Side-chain swaps in an antibody against a DUF4258 protein

A tryptophan on a helix stands out among the many acidic side chains at this site on the target, a DUF4258 domain-containing protein from unclassified Candidatus Omnitrophota. Every structure and outcome here came from a computer prediction, and none was measured in an assay.

Target sequence: MVLKFEPWGDDPIFEWDEHNQEKIWIHGIRDFEAEECFENKHFVVPHPKAKSQPEKYRDRFIVRGITEGGRKLLVVVQHKAGTTVRVITAWEE

Starting antibody Fv: VH: QVQLQQSGAELARPGASVKLSCKASGYTVTGYRMQWLKQRPGQGLEWIGAITFTFGRTKFTQKFKDKATLTADKSSTTAYMQLSSLASEDSAVYYCAREGSGDPGTDYWGQGTTLTVSS VL: QAVVTQESALTTSPGETVTLTCRSSTGAITESKEVNWVQEKPDHLFTGLIGGRNKRIPGVPARFSGSLIGDKAALIITGAQTEDEAIYFCALLINALWVFGGGTKLTVL

Backbone model:
């Protein structure tokens, strides 16, 4: 079900490191493109496994949005503390 | 054709501030990031940081976080870098360069702006 | 505090194949690492050559290619030309920030 309000609020802080940046780059996606999906029109749903495996997935969400370049992305994220999100992976739909 | 036109040479005194510009043309600036780099004589390139045009999100190498301020104006397709509290080590050539999406690379560069900080 | 290391200078001759290398202090450069190569010619004329490790930027001559050799990234110039005399920088994306090498001055005699 699409969320009405996002756990990280309106202005998330993104956690990036070499690992998650390289992971989305394998799919040809830059860190700033994933961030744009949070700023443009988008939808947020709980991770499909959030109910079946809550210890791993209850803080994971899927963000479906559009980059400023017009790419449609599916972004898998982990909500950390407060407004912080970590991108786990992403790909173009 | 993609062009990045940078502002002209600057002379400044220690402690002053300067604002450099980079005018982009020949492409749609949304969907790309504008990077800024520093080159001092006899030294390699240093990546200062980058900014997006629509949302103005910035990223900086730690060394430059308190030295540089990046802004961008989508309507004029111009990115700006302000350098504050200038010192002699800020004397360098500064470049803007485009970072692409989907097929990334630093593909097009501005011609550079020379900054000289002297007493 | 990542350091990217390149040969400071290399000399080649027209028609020869020359390999420039790029090494990271943080470990081996793997297929998942983004690597860019940039050329500087006199009067600060910078142009991109290779993005994404091995993708030639449009307009770059086919003699330029990017690859991995051992734990390093490499720029290979197959059949060097006199106009290839320039300084070549590699850049690596390390901890979400771009880190440039010191540059390799290539002389073509």
């Amino acid at each position: 079900m699409v969320l009405k309000f996002e756990p990280w609020g309106d202005d998330p802080i993104f956690e990036w490191d070499e690992h998650n940046q390289e992971k989305i780059w394998i799919h040809g996606i830059r860190d700033f493109e994933a961030e744009e999906c949070f700023e443009n029109k988008h939808f947020v749903v709980p991770h499909p496994k959030a109910k079946s495996q809550p210890e791993k997935y209850r803080d994971r969400f899927i963000v479906r949005g559009i980059t400023e370049g017009g790419r449609k992305l599916l972004v898998v994220v982990q909500h950390k503390a407060g407004t912080t999100v970590r991108v786990i992976t992403a790909w173009e739909e | 054709q993609v062009q990045l036109q940078q502002s002209g040479a600057e002379l400044a005194r220690p402690g002053a501030s300067v604002k450099l510009s980079c005018k982009a043309s020949g492409y749609t600036v949304t969907g790309y990031r504008m990077q800024w780099l520093k080159q001092r004589p006899g030294q390699g390139l240093e990546w200062i940081g980058a900014i997006t045009f629509t949302f103005g999100r910035t990223k900086f190498t730690q060394k430059f976080k308190d030295k540089a301020t990046l802004t961008a104006d989508k309507s004029s397709t111009t990115a700006y870098m302000q350098l504050s509290s200038l010192a002699s080590e800020d004397s360098a050539v500064y470049y803007c360069a485009r970072e692409g999406s989907g097929d990334p690379g630093t593909d097009y560069w501005g011609q550079g702006t020379t900054l000289t900080v002297s007493s | 505090q990542a350091v990217v290391t390149q040969e400071s200078a290399l000399t080649t001759s027209p028609g020869e194949t020359v390999t420039l290398t790029c090494r990271s202090s943080t470990g081996a450069i793997t297929e998942s690492k983004e690597v860019n190569w940039v050329q500087e010619k006199p009067d600060h004329l910078f142009t991109g050559l290779i993005g994404g490790r091995n993708k030639r930027i449009p307009g770059v001559p086919a003699r330029f290619s990017g690859s991995l050799i051992g734990d390093k990234a490499a720029l290979i110039i197959t059949g060097a030309q006199t106009e290839d005399e320039a300084i070549y920088f590699c850049a690596l994306l390390i901890n979400a920030l771009w880190v440039f090498g010191g540059g390799t001055k290539l002389t073509v005699l």

Numbering runs sequentially along each chain. Antibody residues are labelled heavy-chain or light-chain, and the partners they contact belong to the target. In the starting model, the light chain faced the target helix bearing Glu22 and Trp25, while the heavy chain spread over Arg30, Phe32 and the surrounding carboxylates. Each mutant was compared with the parent sequence, the best design up to that point.

1. Swapping heavy-chain Arg33 to Ile gave a mutant expected to be a much weaker binder. In CDR-H1, the arginine had formed a salt bridge with the target's Asp31 and lain against Phe32. The mutant could not be placed reliably, so it was unclear whether charge, reach or shape mattered most.

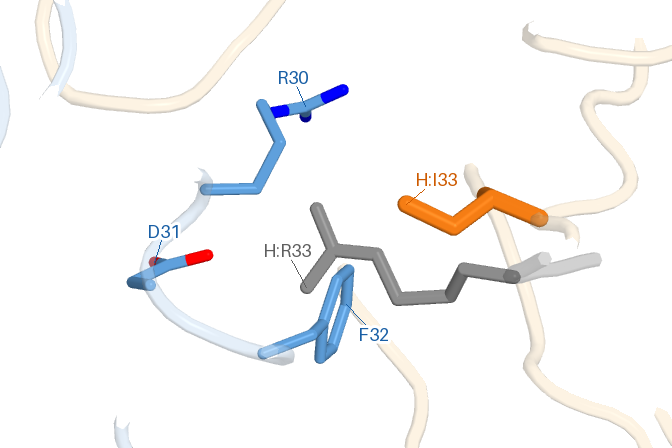
Heavy-chain Arg33 to Ile near Arg30, Asp31 and Phe32, with the old side chain gray, the new one orange and target residues blue. The close-ups each come from a single predicted structure, whose polar contacts are dashed; the text follows the consensus of the predictions, so the two can differ.

2. With light-chain Arg53 changed to Lys, the mutant was expected to be a stronger binder. This CDR-L2 arginine had found no stable partner, whereas lysine leaned against the target's Trp25 and hydrogen-bonded to the backbone of Trp25 and Ile26. Its compact ammonium group probably suited the carbonyls there better. This became the parent sequence.

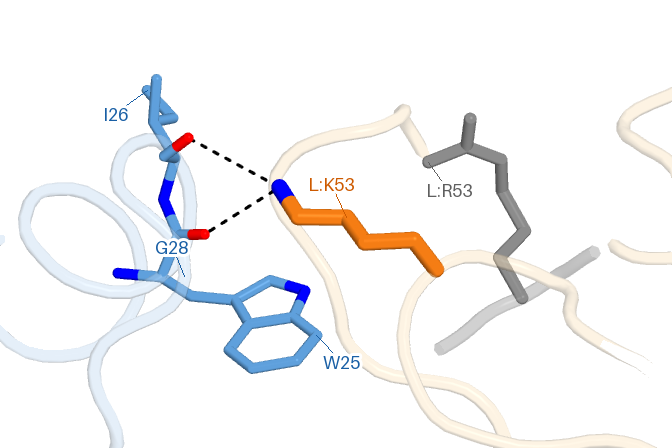
Light-chain Arg53 to Lys beside target Trp25, Ile26 and Gly28, with the old binder overlaid on the new pose.

3. Heavy-chain Gly31 to Asp was expected to make a far weaker binder. The CDR-H1 glycine had only grazed the target's Phe32, Glu68 and Gly69, and the mutant had no dependable pose. Aspartate may have crowded this spot or been repelled by Glu68.

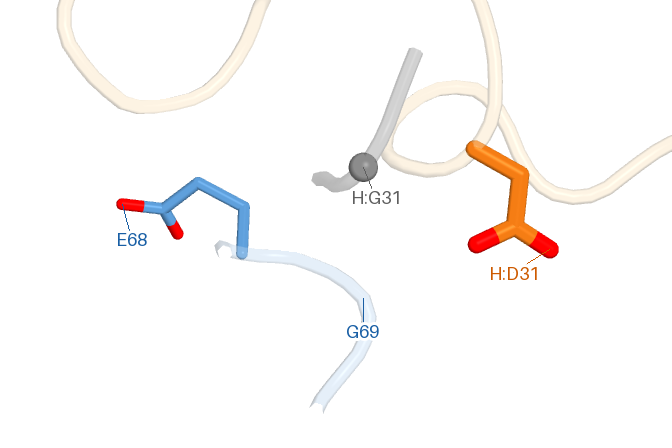
Heavy-chain Gly31 to Asp near target Glu68 and Gly69.

4. Changing heavy-chain Pro104 to Glu yielded a predicted stronger binder. The proline had just brushed the target's Arg30, and glutamate made no lasting contact, so any benefit was probably indirect. CDR-H3 backbone hydrogen bonds to Arg30 gave way to bonding between heavy-chain Gly102 and target Glu33, while light-chain Leu93 settled against Arg30. The swap joined light-chain Lys53 in the parent sequence.

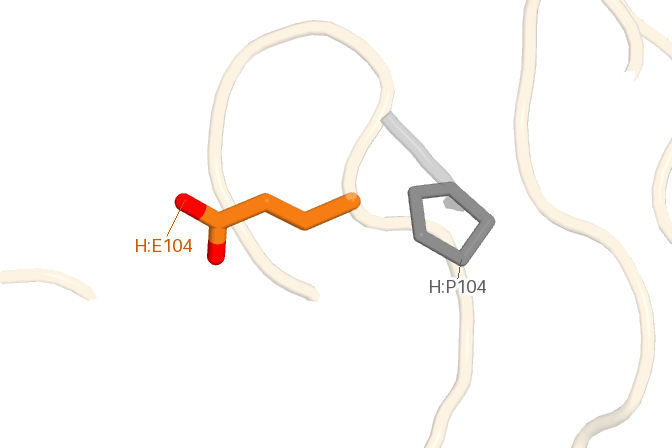
Heavy-chain Pro104 to Glu, with no target residue close enough to draw.

5. For heavy-chain Arg33 to Tyr, the expectation was a much weaker binder. Arginine had still paired with the target's Asp31 and touched Phe32, despite lying near the like-charged Arg30. A ring might in principle stack with Phe32, but tyrosine, like isoleucine, left the complex without a trustworthy model.

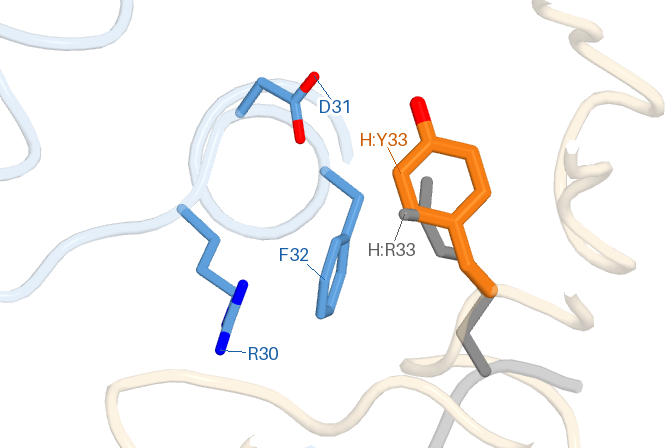
Heavy-chain Arg33 to Tyr near target Arg30, Asp31 and Phe32.

6. The light-chain Gly52 to Phe mutant was predicted to be a far weaker binder. Where the CDR-L2 glycine had skimmed the target's Trp25, the ring pressed against Trp25 and Ile26. However, neighbouring light-chain Lys53 lost its hydrogen bond to the Trp25 backbone, suggesting that the added bulk disturbed a better arrangement.

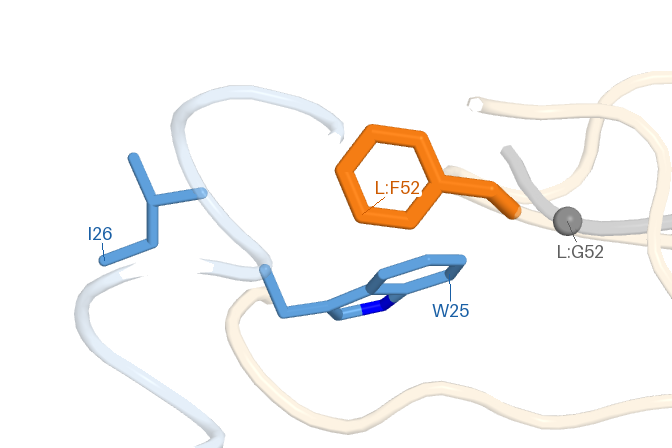
Light-chain Gly52 to Phe beside target Trp25 and Ile26.

7. Heavy-chain Arg57 to His also gave a much weaker binder in the prediction. From CDR-H2, arginine had formed salt bridges with the target's Asp11 and Glu39 while lying along Phe14 and Glu35. Histidine reached only Glu39, to which it hydrogen-bonded. Shorter and mostly neutral, it apparently could not span this acidic patch.

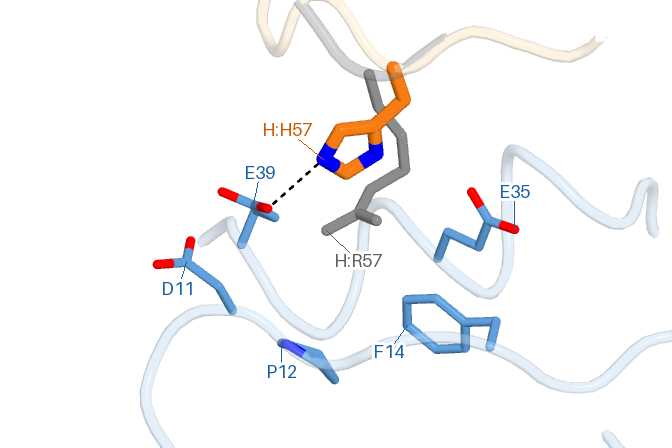
Heavy-chain Arg57 to His among target Asp11, Phe14, Glu35 and Glu39.

8. Replacing light-chain Glu34 with Tyr was expected to produce a far weaker binder. The CDR-L1 glutamate had rested against the target's Trp25 and Arg30, forming a salt bridge with the latter. No reliable pose emerged for tyrosine, whose rigid ring may not have fitted beside those large residues.

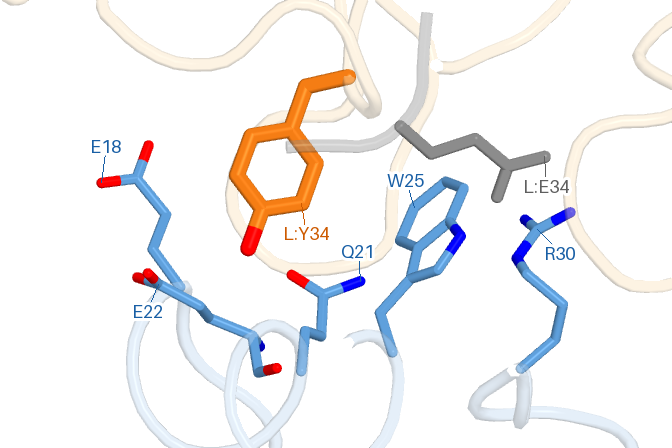
Light-chain Glu34 to Tyr near target Glu22, Trp25 and Arg30.

9. Light-chain Ser32 to Ala left the expected binding essentially unchanged. Alanine still touched the target's Glu22, but gave up the CDR-L1 serine's hydrogen bond to it and the contact with Ile26. Those interactions seemed to contribute little, and the parent sequence kept serine.

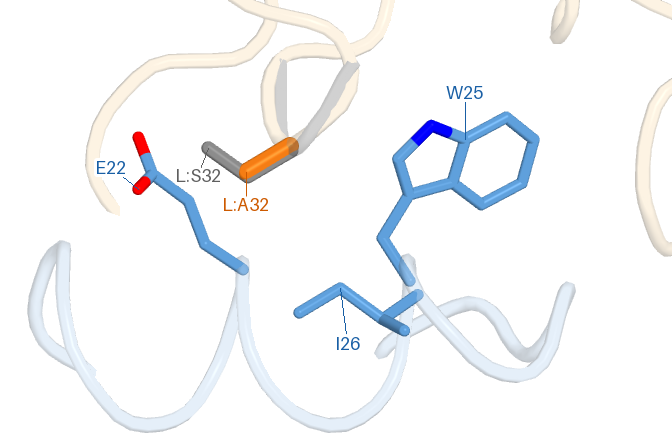
Light-chain Ser32 to Ala beside target Glu22, Trp25 and Ile26.

10. A swap of heavy-chain Phe55 to Leu made for a much weaker predicted binder. The CDR-H2 ring had covered the target's Glu39 and Asn40. Leucine met only Glu39, and adjacent heavy-chain Thr54 lost its hydrogen bond to target Glu68. The broad, flat shape probably mattered more than hydrophobicity alone.

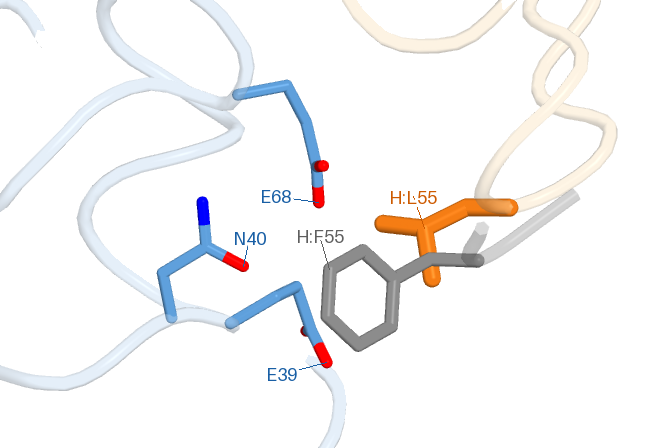
Heavy-chain Phe55 to Leu near target Glu39, Asn40 and Glu68.

11. Changing heavy-chain Lys59 to Glu gave a mutant expected to be a far weaker binder. Lysine had reached from CDR-H2 to form salt bridges with the target's Asp31 and Glu35. Glutamate held no stable contact, consistent with repulsion from those carboxylates.

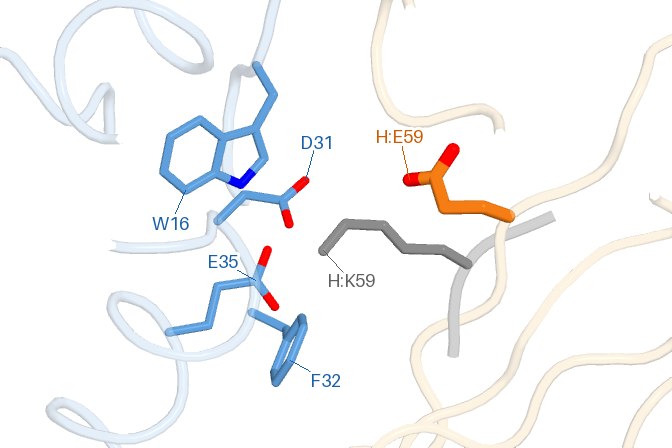
Heavy-chain Lys59 to Glu near target Asp31, Phe32 and Glu35.

12. With heavy-chain Arg57 swapped to Lys, a much weaker binder was again expected. Lysine preserved the salt bridges to the target's Asp11 and Glu39 but no longer lay along Phe14 and Glu35. Together with the histidine result, this suggested that the patch needed arginine's length and flat guanidinium as well as its charge.

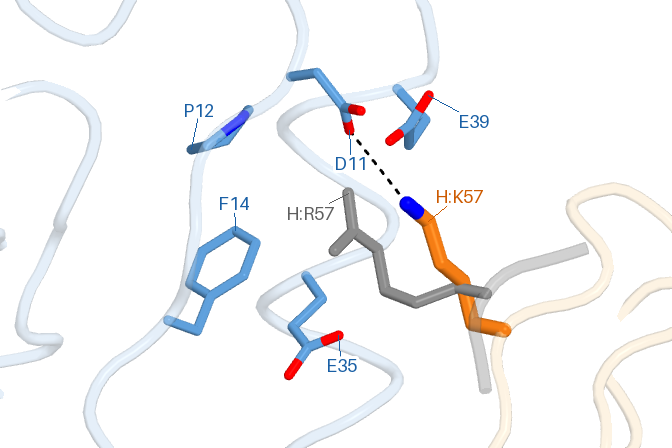
Heavy-chain Arg57 to Lys among target Asp11, Phe14, Glu35 and Glu39.

13. Heavy-chain Arg33 to Lys was predicted to be a far weaker binder too. Lysine kept both the pairing with the target's Asp31 and the contact with Phe32, so its own contacts did not explain the drop. In CDR-H2, heavy-chain Thr54 lost its hydrogen bond to target Glu68 and heavy-chain Arg57 left Glu35. Arginine's shape may have helped seat the heavy chain.

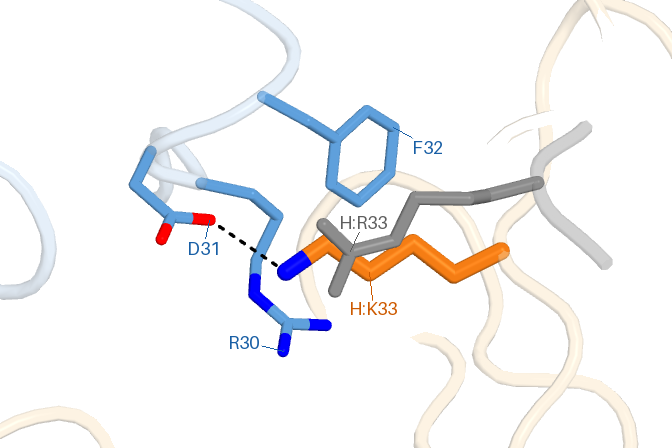
Heavy-chain Arg33 to Lys near target Arg30, Asp31 and Phe32.

14. Swapping heavy-chain Glu99 to Asn gave an expected weaker binder. This CDR-H3 glutamate had formed a salt bridge with the target's Arg30 and leaned on Phe32. The shorter, neutral asparagine only grazed them, probably leaving the charge on Arg30 less well balanced.

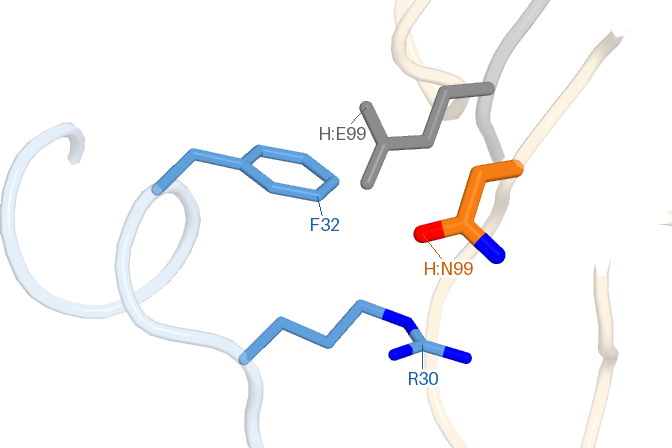
Heavy-chain Glu99 to Asn beside target Arg30 and Phe32.

15. The mutant with light-chain Ser32 changed to Trp was expected to be a weaker binder. The indole touched the target's Glu22 and Ile26, as serine had, but did not hydrogen-bond to Glu22. Since alanine had shed that bond without penalty, bulk was the likelier problem.

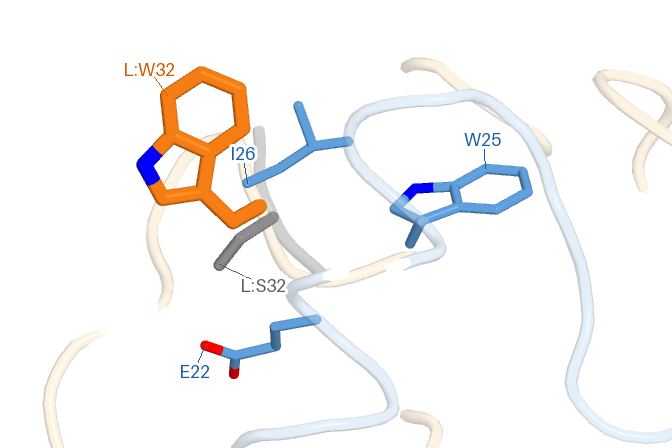
Light-chain Ser32 to Trp beside target Glu22, Trp25 and Ile26.

16. For light-chain Lys53 to Met, the prediction was a much weaker binder. Methionine has a similar slender shape but cannot donate lysine's hydrogen bond to the backbone of the target's Trp25, and it lost touch with the target altogether. The ammonium tip appeared to be what held this side chain in place.

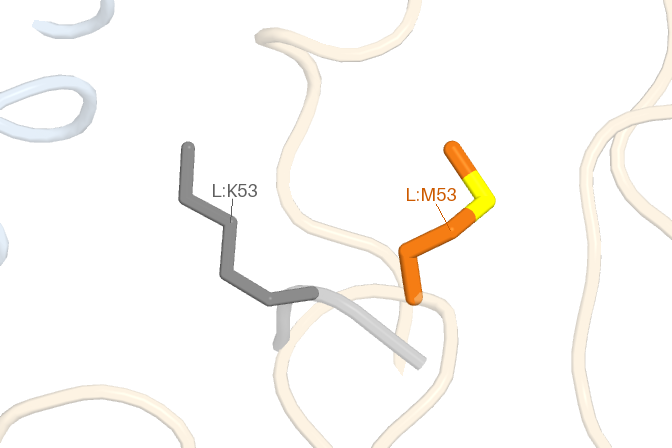
Light-chain Lys53 to Met, with the old binder overlaid on the new pose and no target residue near enough to draw.

17. Light-chain Glu34 to Met produced a mutant expected to be a stronger binder. Methionine stayed against the target's Trp25 and Arg30 while giving up the salt bridge. A flexible, nonpolar chain probably suited the indole better than a carboxylate or a rigid tyrosine, and heavy-chain Glu99 still paired with Arg30. Although heavy-chain Arg33 lost its salt bridge to target Asp31, this mutant became the parent sequence.

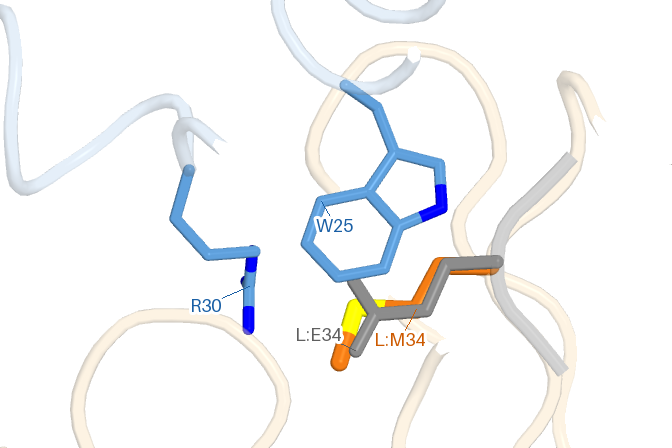
Light-chain Glu34 to Met beside target Trp25 and Arg30.

18. With heavy-chain Phe55 swapped to Glu, the mutant was expected to be a weaker binder. In this parent sequence the ring touched only the target's Glu39, as did its replacement. Losing the flat aromatic surface, as with leucine, and setting an acid beside an acid were both plausible costs.

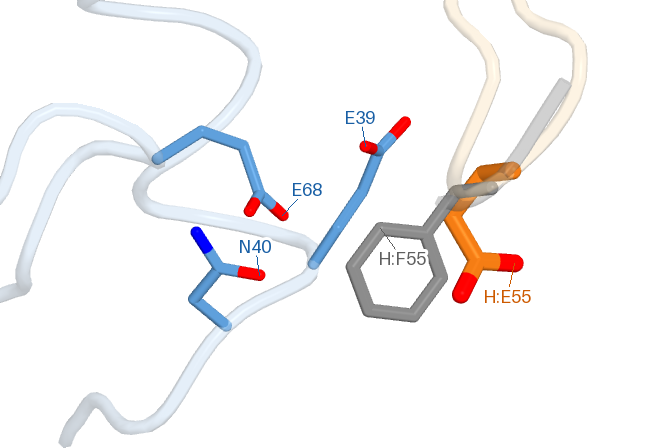
Heavy-chain Phe55 to Glu near target Glu39, Asn40 and Glu68.

The best design overall was mutant 17, which carried light-chain Arg53 to Lys, heavy-chain Pro104 to Glu and light-chain Glu34 to Met. Its interface was modelled with confidence, and it was expected to be a much stronger binder than the starting antibody.

Final sequence: VH: QVQLQQSGAELARPGASVKLSCKASGYTVTGYRMQWLKQRPGQGLEWIGAITFTFGRTKFTQKFKDKATLTADKSSTTAYMQLSSLASEDSAVYYCAREGSGDEGTDYWGQGTTLTVSS VL: QAVVTQESALTTSPGETVTLTCRSSTGAITESKMVNWVQEKPDHLFTGLIGGKNKRIPGVPARFSGSLIGDKAALIITGAQTEDEAIYFCALLINALWVFGGGTKLTVL

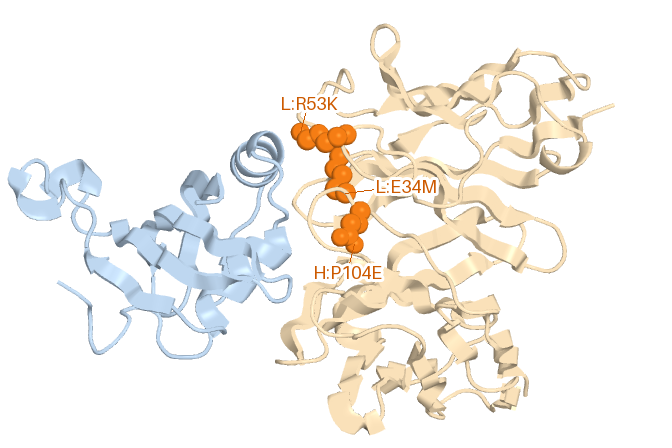
The final complex, with the target pale blue, the binder pale orange and side chains that differ from the start as orange spheres.

Against the target's acidic surface, the predictions favored positive side chains of particular shapes: heavy-chain Arg57 across Asp11, Phe14 and Glu39, heavy-chain Lys59 at Asp31 and Glu35, and heavy-chain Arg33 against Phe32. Lysine replaced neither arginine. They also favored an aromatic heavy-chain Phe55 over Glu39, an acidic heavy-chain Glu99 for Arg30, and heavy-chain Glu104 over proline, apparently for indirect reasons.

Around the target's Trp25, the preference was for a flexible, nonpolar light-chain Met34 against the side chain and light-chain Lys53 bonding to the backbone, with glycine at light-chain position 52 and a small residue at 32. The swaps to avoid, according to the predictions, were those that brought bulky rings to light-chain positions 32, 34 and 52, or put acids facing the target's carboxylates at heavy-chain positions 31, 55 and 59.